Scientist: The target is the nucleotidyl transferase AbiEii toxin from Oribacterium sp. KHPX15, or possibly one domain of it: MDLGVHNKLDIEQDEFCFDIAYDDEGASLLINSNEQMIAEKLKSLLRFGTLSSRYKDIFDIYYLSHHVNKSTMKKCFKTFIFDDPKMREKDLNGILRRLEMIFKDKLYVSHLNSNEVNWLEEDVDTVLSGIIAFIKKS

The starting antibody Fv, numbered sequentially along each chain, is: VH: EVQLVESGGGLVQPGGSLRLSCAASGFTFSVHSDHWVRQAPGKGLEWVAYIISVFGATYYADSVKGRFTISADTSKNTAYLQMNSLRAEDTAVYYCARLVVEADNIFIIRGYWGQGTLVTVSS VL: DIQMTQSPSSLSASVGDRVTITCRASQSIRRPLAWYQQKPGKAPKLLIYSASRLQSGVPSRFSGSRSGTDFTLTISSLQPEDFATYYCQQRYSGTRTFGQGTKVEIK

The predicted pose of the binder on its target:
Amino acid sequence: MDLGVHNKLDIEQDEFCFDIAYDDEGASLLINSNEQMIAEKLKSLLRFGTLSSRYKDIFDIYYLSHHVNKSTMKKCFKTFIFDDPKMREKDLNGILRRLEMIFKDKLYVSHLNSNEVNWLEEDVDTVLSGIIAFIKKS
Amino acid sequence: EVQLVESGGGLVQPGGSLRLSCAASGFTFSVHSDHWVRQAPGKGLEWVAYIISVFGATYYADSVKGRFTISADTSKNTAYLQMNSLRAEDTAVYYCARLVVEADNIFIIRGYWGQGTLVTVSS
Amino acid sequence: DIQMTQSPSSLSASVGDRVTITCRASQSIRRPLAWYQQKPGKAPKLLIYSASRLQSGVPSRFSGSRSGTDFTLTISSLQPEDFATYYCQQRYSGTRTFGQGTKVEIK
Repeated sequence: MDLGVHNKLDIEQDEFCFDIAYDDEGASLLINSNEQMIAEKLKSLLRFGTLSSRYKDIFDIYYLSHHVNKSTMKKCFKTFIFDDPKMREKDLNGILRRLEMIFKDKLYVSHLNSNEVNWLEEDVDTVLSGIIAFIKKS
Repeated sequence: EVQLVESGGGLVQPGGSLRLSCAASGFTFSVHSDHWVRQAPGKGLEWVAYIISVFGATYYADSVKGRFTISADTSKNTAYLQMNSLRAEDTAVYYCARLVVEADNIFIIRGYWGQGTLVTVSS
Repeated sequence: DIQMTQSPSSLSASVGDRVTITCRASQSIRRPLAWYQQKPGKAPKLLIYSASRLQSGVPSRFSGSRSGTDFTLTISSLQPEDFATYYCQQRYSGTRTFGQGTKVEIK
């Protein structure tokens, strides 16, 4: 009812229901999941690297990673990244190697400090480190 | 038990060099940053440099930029501070500190400090 | 360079007192602010990070808050072990500036 108190993340969650993987267990169950949102936002970052302008996705991934089912997250990484023939990353180590290169780029990282982008208002180094820790634990 | 131990401090003349080490033990595989913070006698804390080892990103205070270099050897779980062109105002206790992202909850940060090593720059 | 101005530079208080220490940033640093405690001859200890989040093992009498560029550390009921010097540190944008410190002394 009172949408004025919801943060901007709630509005953006409507954007990511486009490439649904079909299997018997999960096609409809993946449509609006946090795990699918993470996988698709991460996929975009991996495709564009330091040329990505989707800076807000960094903070979305960090926030959503606290609210995932481990088994579902694994399926989403497989479905949306590892099994996509257009993606170079075939396992978690591939993701990690690419993220380490992106997060080392000082120009890219400098864009993350905007108040409009960093809606969490957290230390960017902490956010980036947290994403790496999340992927390592998956 | 987690532990950070600094070494390499001592007496050096102006213009000289020292290399400080910060040996970490008891940490499991972790995502962390290592920091050098110094404290001149009777003064407050001053940040010197930090490194995010997993990225290799380094940052320096303006007062040491160009003279000090921070680095890490992940195989030895050790961070280093190479201090060149030392000045009297570099005299301080040098602390290393580590900020660690908690593996089971990435929103939790843990901070650890060594006990410090004294650097005296005197002519 | 971002300046962090602490106030007061020192204060005297009794056990049980409510103590408030303020740190002001010279520009917006959003929420990445930490508070440290240091006792004489000892290394500093992290109390609070991200303005208001307590480090594990820190007593709940410690709290942190933010209003714009002003940050506050509060000790709700001062204990004998809380007599120390306290520092704020901003962690914004690749720099890590400390305030000059606030010494809390027994009255």

Where does it sit?

Colleague: The heavy chain covers target helices bearing Y62, H66, F103, K106 and D125 through A133. The light chain faces target N113 and a loop carrying the acidic E121, E122 and D123. All structures and binding changes here are computed predictions, not laboratory measurements.

Scientist: Take heavy-chain I52L + light-chain S93R. I52 packs against target D125, while S93 grazes target N113. Is the prediction better, worse or a tie?

Colleague: Far worse, with no reliable placement on the target. Leucine's different branching or arginine's bulk may fit poorly.

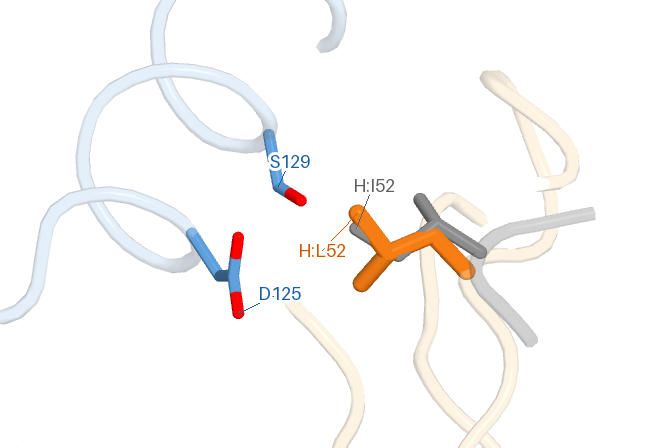
Heavy-chain I52L near target D125 and S129, with the old side chain gray, the new one orange and target residues blue. Dashes in these pictures mark polar contacts in a single prediction; the text follows the consensus of the predictions, so the two can differ.

Scientist: Assume heavy-chain F107I + light-chain S50T. F107 rests on target Y62, Y63 and H66, and S50 hydrogen-bonds to target E122. Is binding predicted to drop?

Colleague: Yes, sharply, and no dependable pose emerges. Threonine keeps a hydroxyl, so I suspect the lost aromatic ring, though neither replacement is isolated.

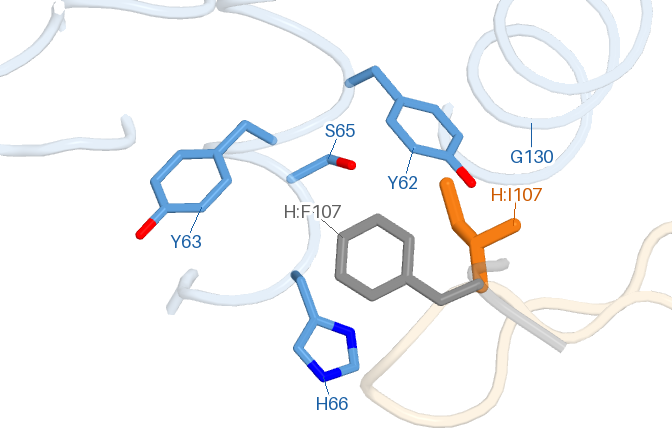
Heavy-chain F107I, overlaid on the parent's pose, near target Y62, Y63 and H66.

Scientist: Heavy-chain V31 touches target S129 and A133, and heavy-chain Y59 lies against target K106. Would V31I + Y59H be a predicted gain or loss?

Colleague: A large loss, leaving the pose uncertain. Isoleucine may crowd the helix, or histidine may cover the lysine less well.

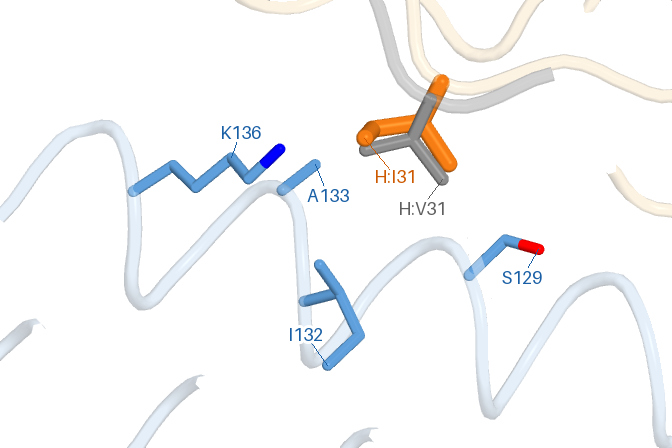
Heavy-chain V31I near target S129 and A133.

Scientist: Heavy-chain Y50 hydrogen-bonds to target D125, and light-chain R96 forms salt bridges with target D123 and D125. How would you tag Y50W + R96Y?

Colleague: Predicted far worse, without a credible pose. Removing both a hydroxyl and a positive charge probably leaves those aspartates poorly partnered.

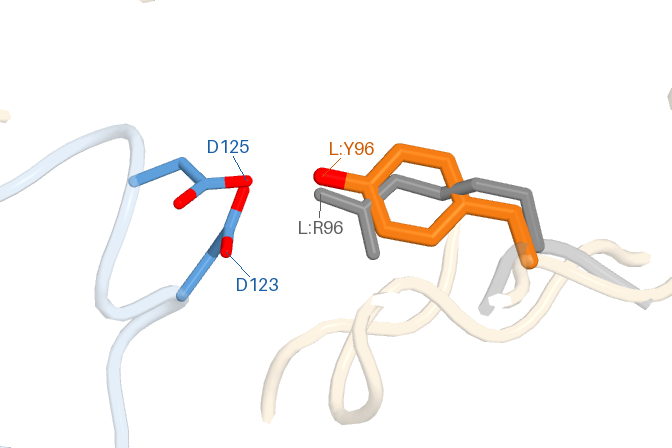
Light-chain R96Y, overlaid on the parent's pose, near target D123 and D125.

Scientist: Suppose heavy-chain I106P + light-chain R91N. I106 packs on target Y62 and G130, its backbone hydrogen-bonding to Y62. R91 forms a salt bridge with target D123. Does predicted binding fall?

Colleague: No, it rises, and this becomes the parent sequence. P106 keeps the backbone bond and packs on Y62 and H66, while N91 only brushes D123. Heavy-chain Y50 now packs on target D125, and light-chain S93 engages target N113 and V124. Proline may steady CDR-H3, but either replacement could be responsible.

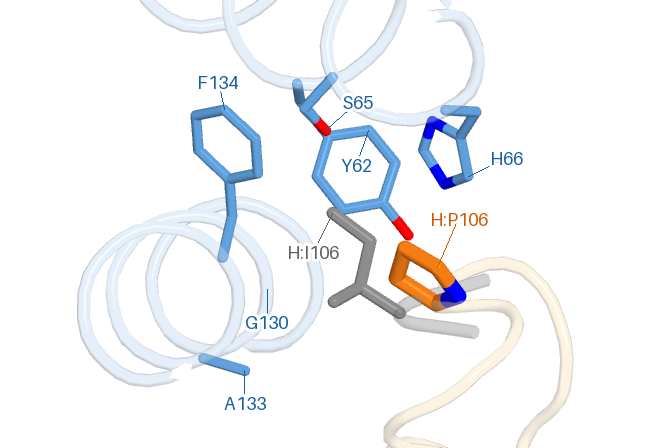
Heavy-chain I106P near target Y62, H66 and G130.

Scientist: Is heavy-chain V31T + Y50R a gain or a loss? V31 meets target S129 and A133, and Y50 both packs and hydrogen-bonds with target D125.

Colleague: A heavy predicted loss, with no trustworthy pose. Arginine complements aspartate's charge, but tyrosine's shape may matter more, or threonine may be too polar for its spot.

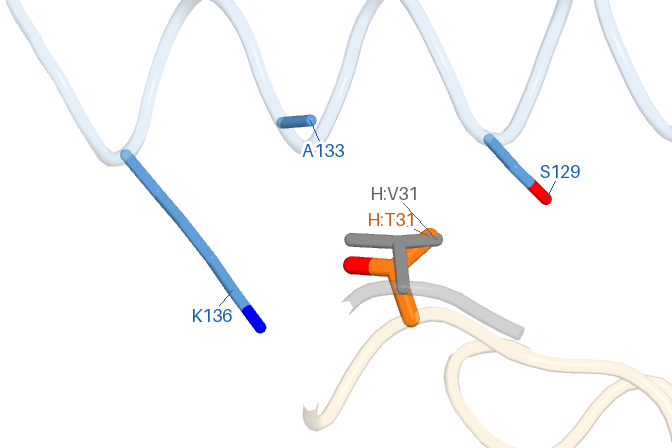
Heavy-chain V31T near target S129 and A133.

Scientist: Light-chain R30 packs on target N115 and salt-bridges to E121, while light-chain P32 touches target E122 and D123. Better, worse or tied for R30L + P32V?

Colleague: A predicted tie, so the parent sequence stays. L30 spreads over target N115, N118 and E121, and V32 keeps D123. Light-chain S93 loses its contacts, so new packing may just offset the losses.

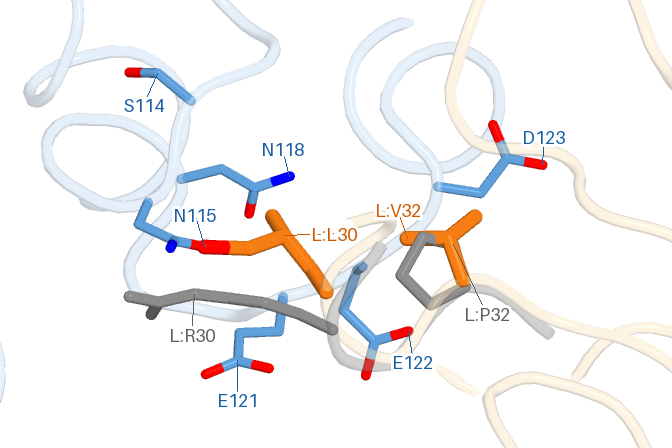
Light-chain R30L + P32V near target N115, N118, E121 and D123.

Scientist: In the parent, light-chain S93 packs on target V124 and hydrogen-bonds to D125 and, through its backbone, N113. With S93Q, is binding expected to drop?

Colleague: Yes, it's predicted to drop. Q93 merely packs on N113, although light-chain N91 gains a hydrogen bond to target D123. Glutamine is probably too long for this spot.

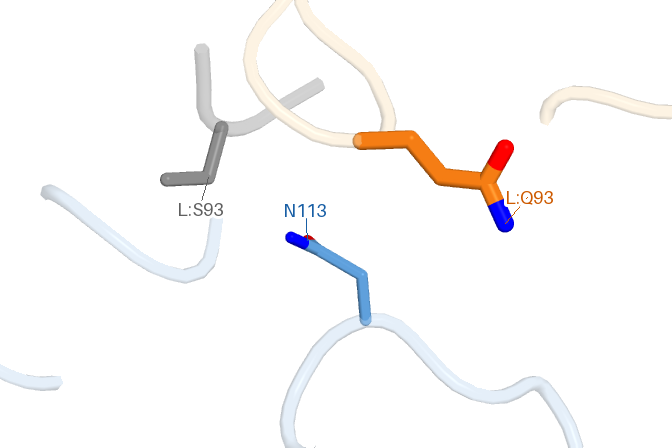
Light-chain S93Q near target N113, with the parent overlaid on the variant's pose.

Scientist: Heavy-chain F107 packs on target Y62 and H66, and light-chain R31 salt-bridges to target E121. Gain or loss for F107A + R31N?

Colleague: A predicted loss. A107 packs and backbone-bonds with H66 but leaves Y62, and N31 touches E121 without the charge pairing. Heavy-chain contacts with target K104 and K106 also go. The missing ring and charge could each contribute.

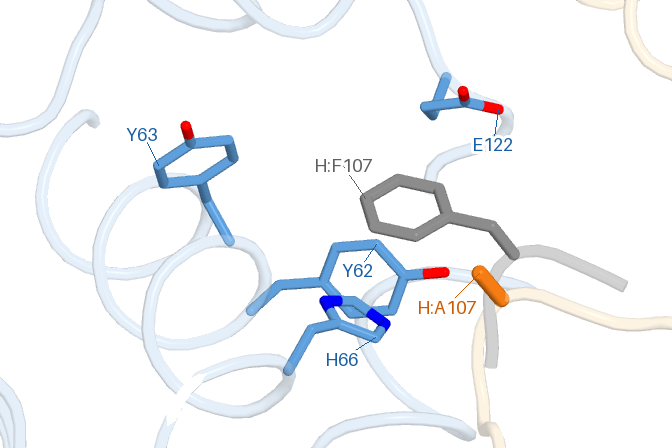
Heavy-chain F107A near target Y62 and H66.

Scientist: How would you label heavy-chain Y50H + F107I, given Y50's hold on target D125 and F107's on target Y62 and H66?

Colleague: Far worse in the prediction, with no settled pose. Histidine may not reach D125, and isoleucine lacks a flat face for the target's rings.

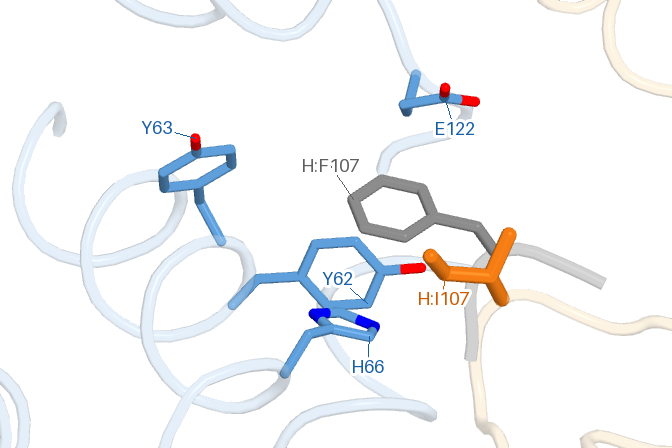
Heavy-chain F107I near target Y62, Y63 and H66.

Scientist: Assume heavy-chain D104R + light-chain S93D. D104 skims target K137, and S93 contacts target N113, V124 and D125. Does predicted binding weaken?

Colleague: Yes, greatly, and the placement becomes unreliable. Each replacement puts like charges close together, R104 by K137 and D93 by D125, so repulsion is plausible.

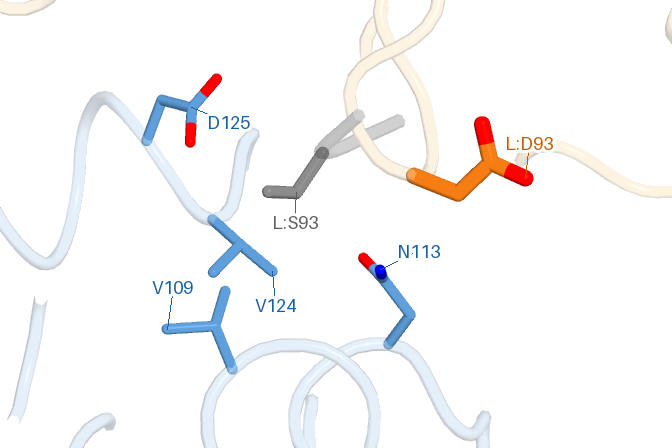
Light-chain S93D near target N113, V124 and D125.

Scientist: Heavy-chain N105 hardly reaches target H66. Would N105E be a gain or a loss?

Colleague: A predicted gain, making it the parent sequence. E105 has no lasting target contact, so any benefit seems indirect. Nearby, heavy-chain V101 picks up target T126 and F107 picks up target L120, though light-chain S93 loses its bond to target N113.

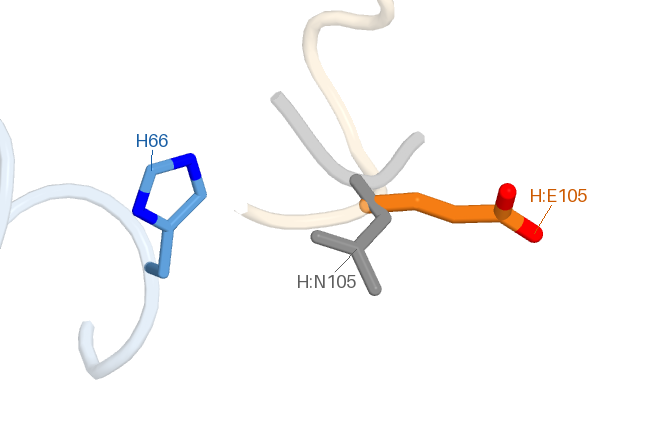
Heavy-chain N105E near target H66.

Scientist: Heavy-chain Y59 leans on target K106, and light-chain S50 hydrogen-bonds to target E122. Which tag fits Y59V + S50H?

Colleague: Predicted worse. V59 loses K106, while H50 packs on E122 and bonds to target E121's backbone instead. Heavy-chain packing on target I132 and L120 also disappears. Valine may be too short, or histidine too bulky.

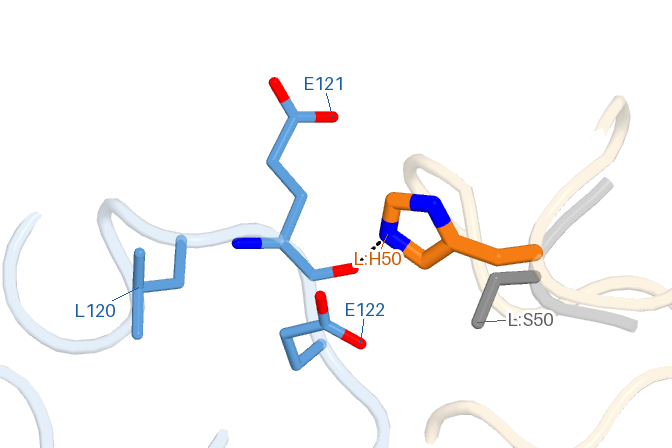
Light-chain S50H near target L120, E121 and E122.

Scientist: Consider heavy-chain F29W + light-chain R30L. F29 touches target K136 and K137, while R30 hydrogen-bonds to target N115 and packs on E121. Is a drop predicted?

Colleague: No, a rise, and both enter the parent sequence. W29 keeps only K136, L30 covers target N115, N118 and E121, and light-chain N91 gains a hydrogen bond to target D123. Position 30 apparently needs no charge, but R30L tied in its earlier pairing, so the credit is unclear.

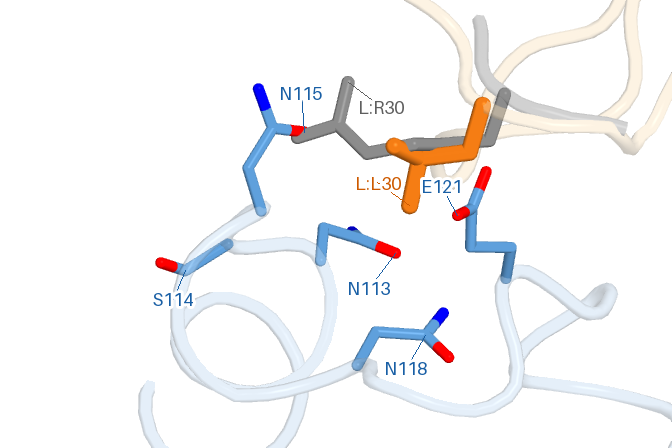
Light-chain R30L near target N115, N118 and E121.

Scientist: Heavy-chain P106 now rests on target H66, and light-chain S50 still bonds to target E122. Does P106L + S50Y gain or lose?

Colleague: It's a large predicted loss, despite broader packing. L106 touches target Y62, Y63 and H66, and Y50 keeps the E122 bond while reaching D123. However, heavy-chain F107 loses its backbone bond to Y62, light-chain R53 its E122 salt bridge, and light-chain N91 its D123 bond. The extra bulk probably displaces these neighbors.

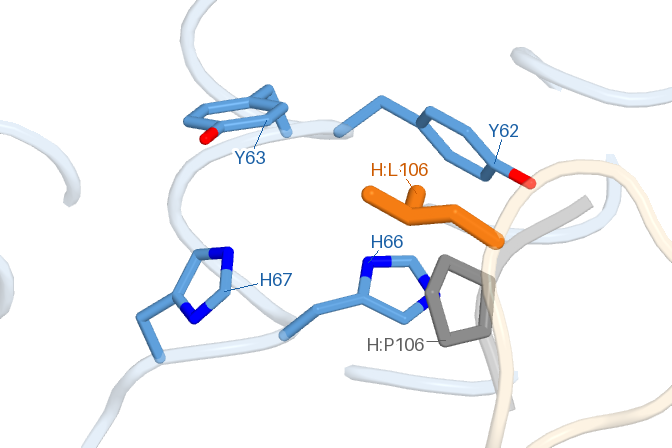
Heavy-chain P106L near target Y62, Y63 and H66.

Scientist: Light-chain P32 packs on target E122 and D123, and light-chain S93 now only grazes target N113. Is P32V + S93N better, worse or level?

Colleague: Predicted better, so both are kept. V32 packs on D123 alone, and N93 still just grazes N113. These contacts don't explain the improvement.

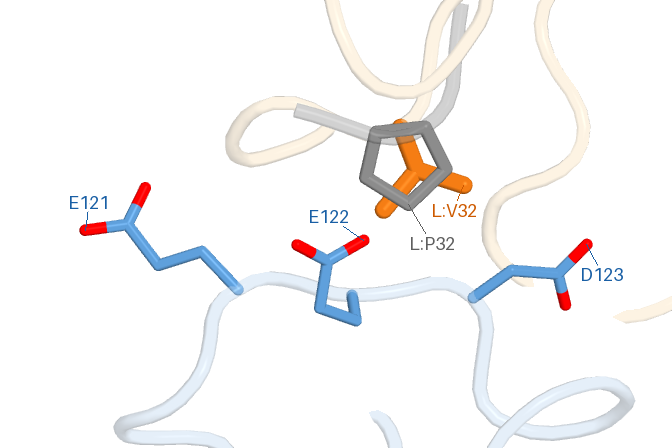
Light-chain P32V near target E121, E122 and D123.

Scientist: Which design comes out best overall?

Colleague: That one, predicted to bind far better than the start, with a confidently modelled interface. It carries heavy-chain F29W + N105E + I106P and light-chain R30L + P32V + R91N + S93N: VH: EVQLVESGGGLVQPGGSLRLSCAASGFTWSVHSDHWVRQAPGKGLEWVAYIISVFGATYYADSVKGRFTISADTSKNTAYLQMNSLRAEDTAVYYCARLVVEADEPFIIRGYWGQGTLVTVSS VL: DIQMTQSPSSLSASVGDRVTITCRASQSILRVLAWYQQKPGKAPKLLIYSASRLQSGVPSRFSGSRSGTDFTLTISSLQPEDFATYYCQQNYNGTRTFGQGTKVEIK

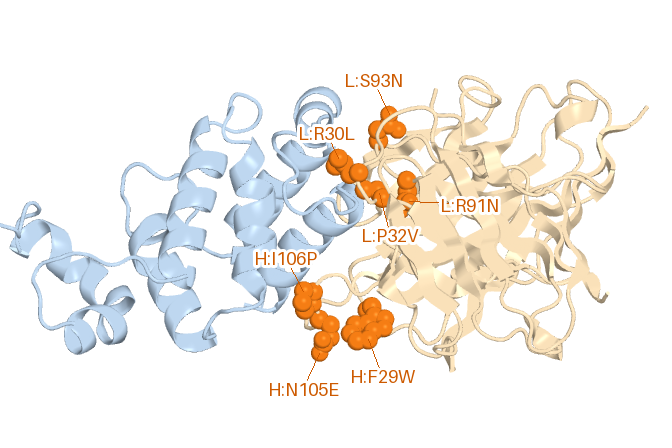
The final complex, with the target pale blue, the binder pale orange and side chains differing from the start as orange spheres.

Scientist: So what does this target want from a binder?

Colleague: The predictions favor polar partners for its acidic stretch: light-chain R66 at E121, S50 and R53 at E122, N91 at D123, and R96 bridging D123 and D125, with heavy-chain Y50 also on D125. At the edge, uncharged light-chain L30 suits target N115 and N118, and Y92 meets target N113.

Along the target helices, they favor nonpolar and aromatic heavy-chain residues: V31 on S129 and A133, I52 on D125, V54 and F55 around I132, Y59 on K106, P106 on H66 and F107 on Y62. Heavy-chain D104 supplies a negative charge for target K137.

Most replacements came in pairs, so individual blame is tentative. Still, the predictions argue against replacing heavy-chain Y50, Y59 or F107, enlarging light-chain S50, putting long or charged side chains at light-chain 93, and adding bulk that costs neighboring hydrogen bonds and salt bridges.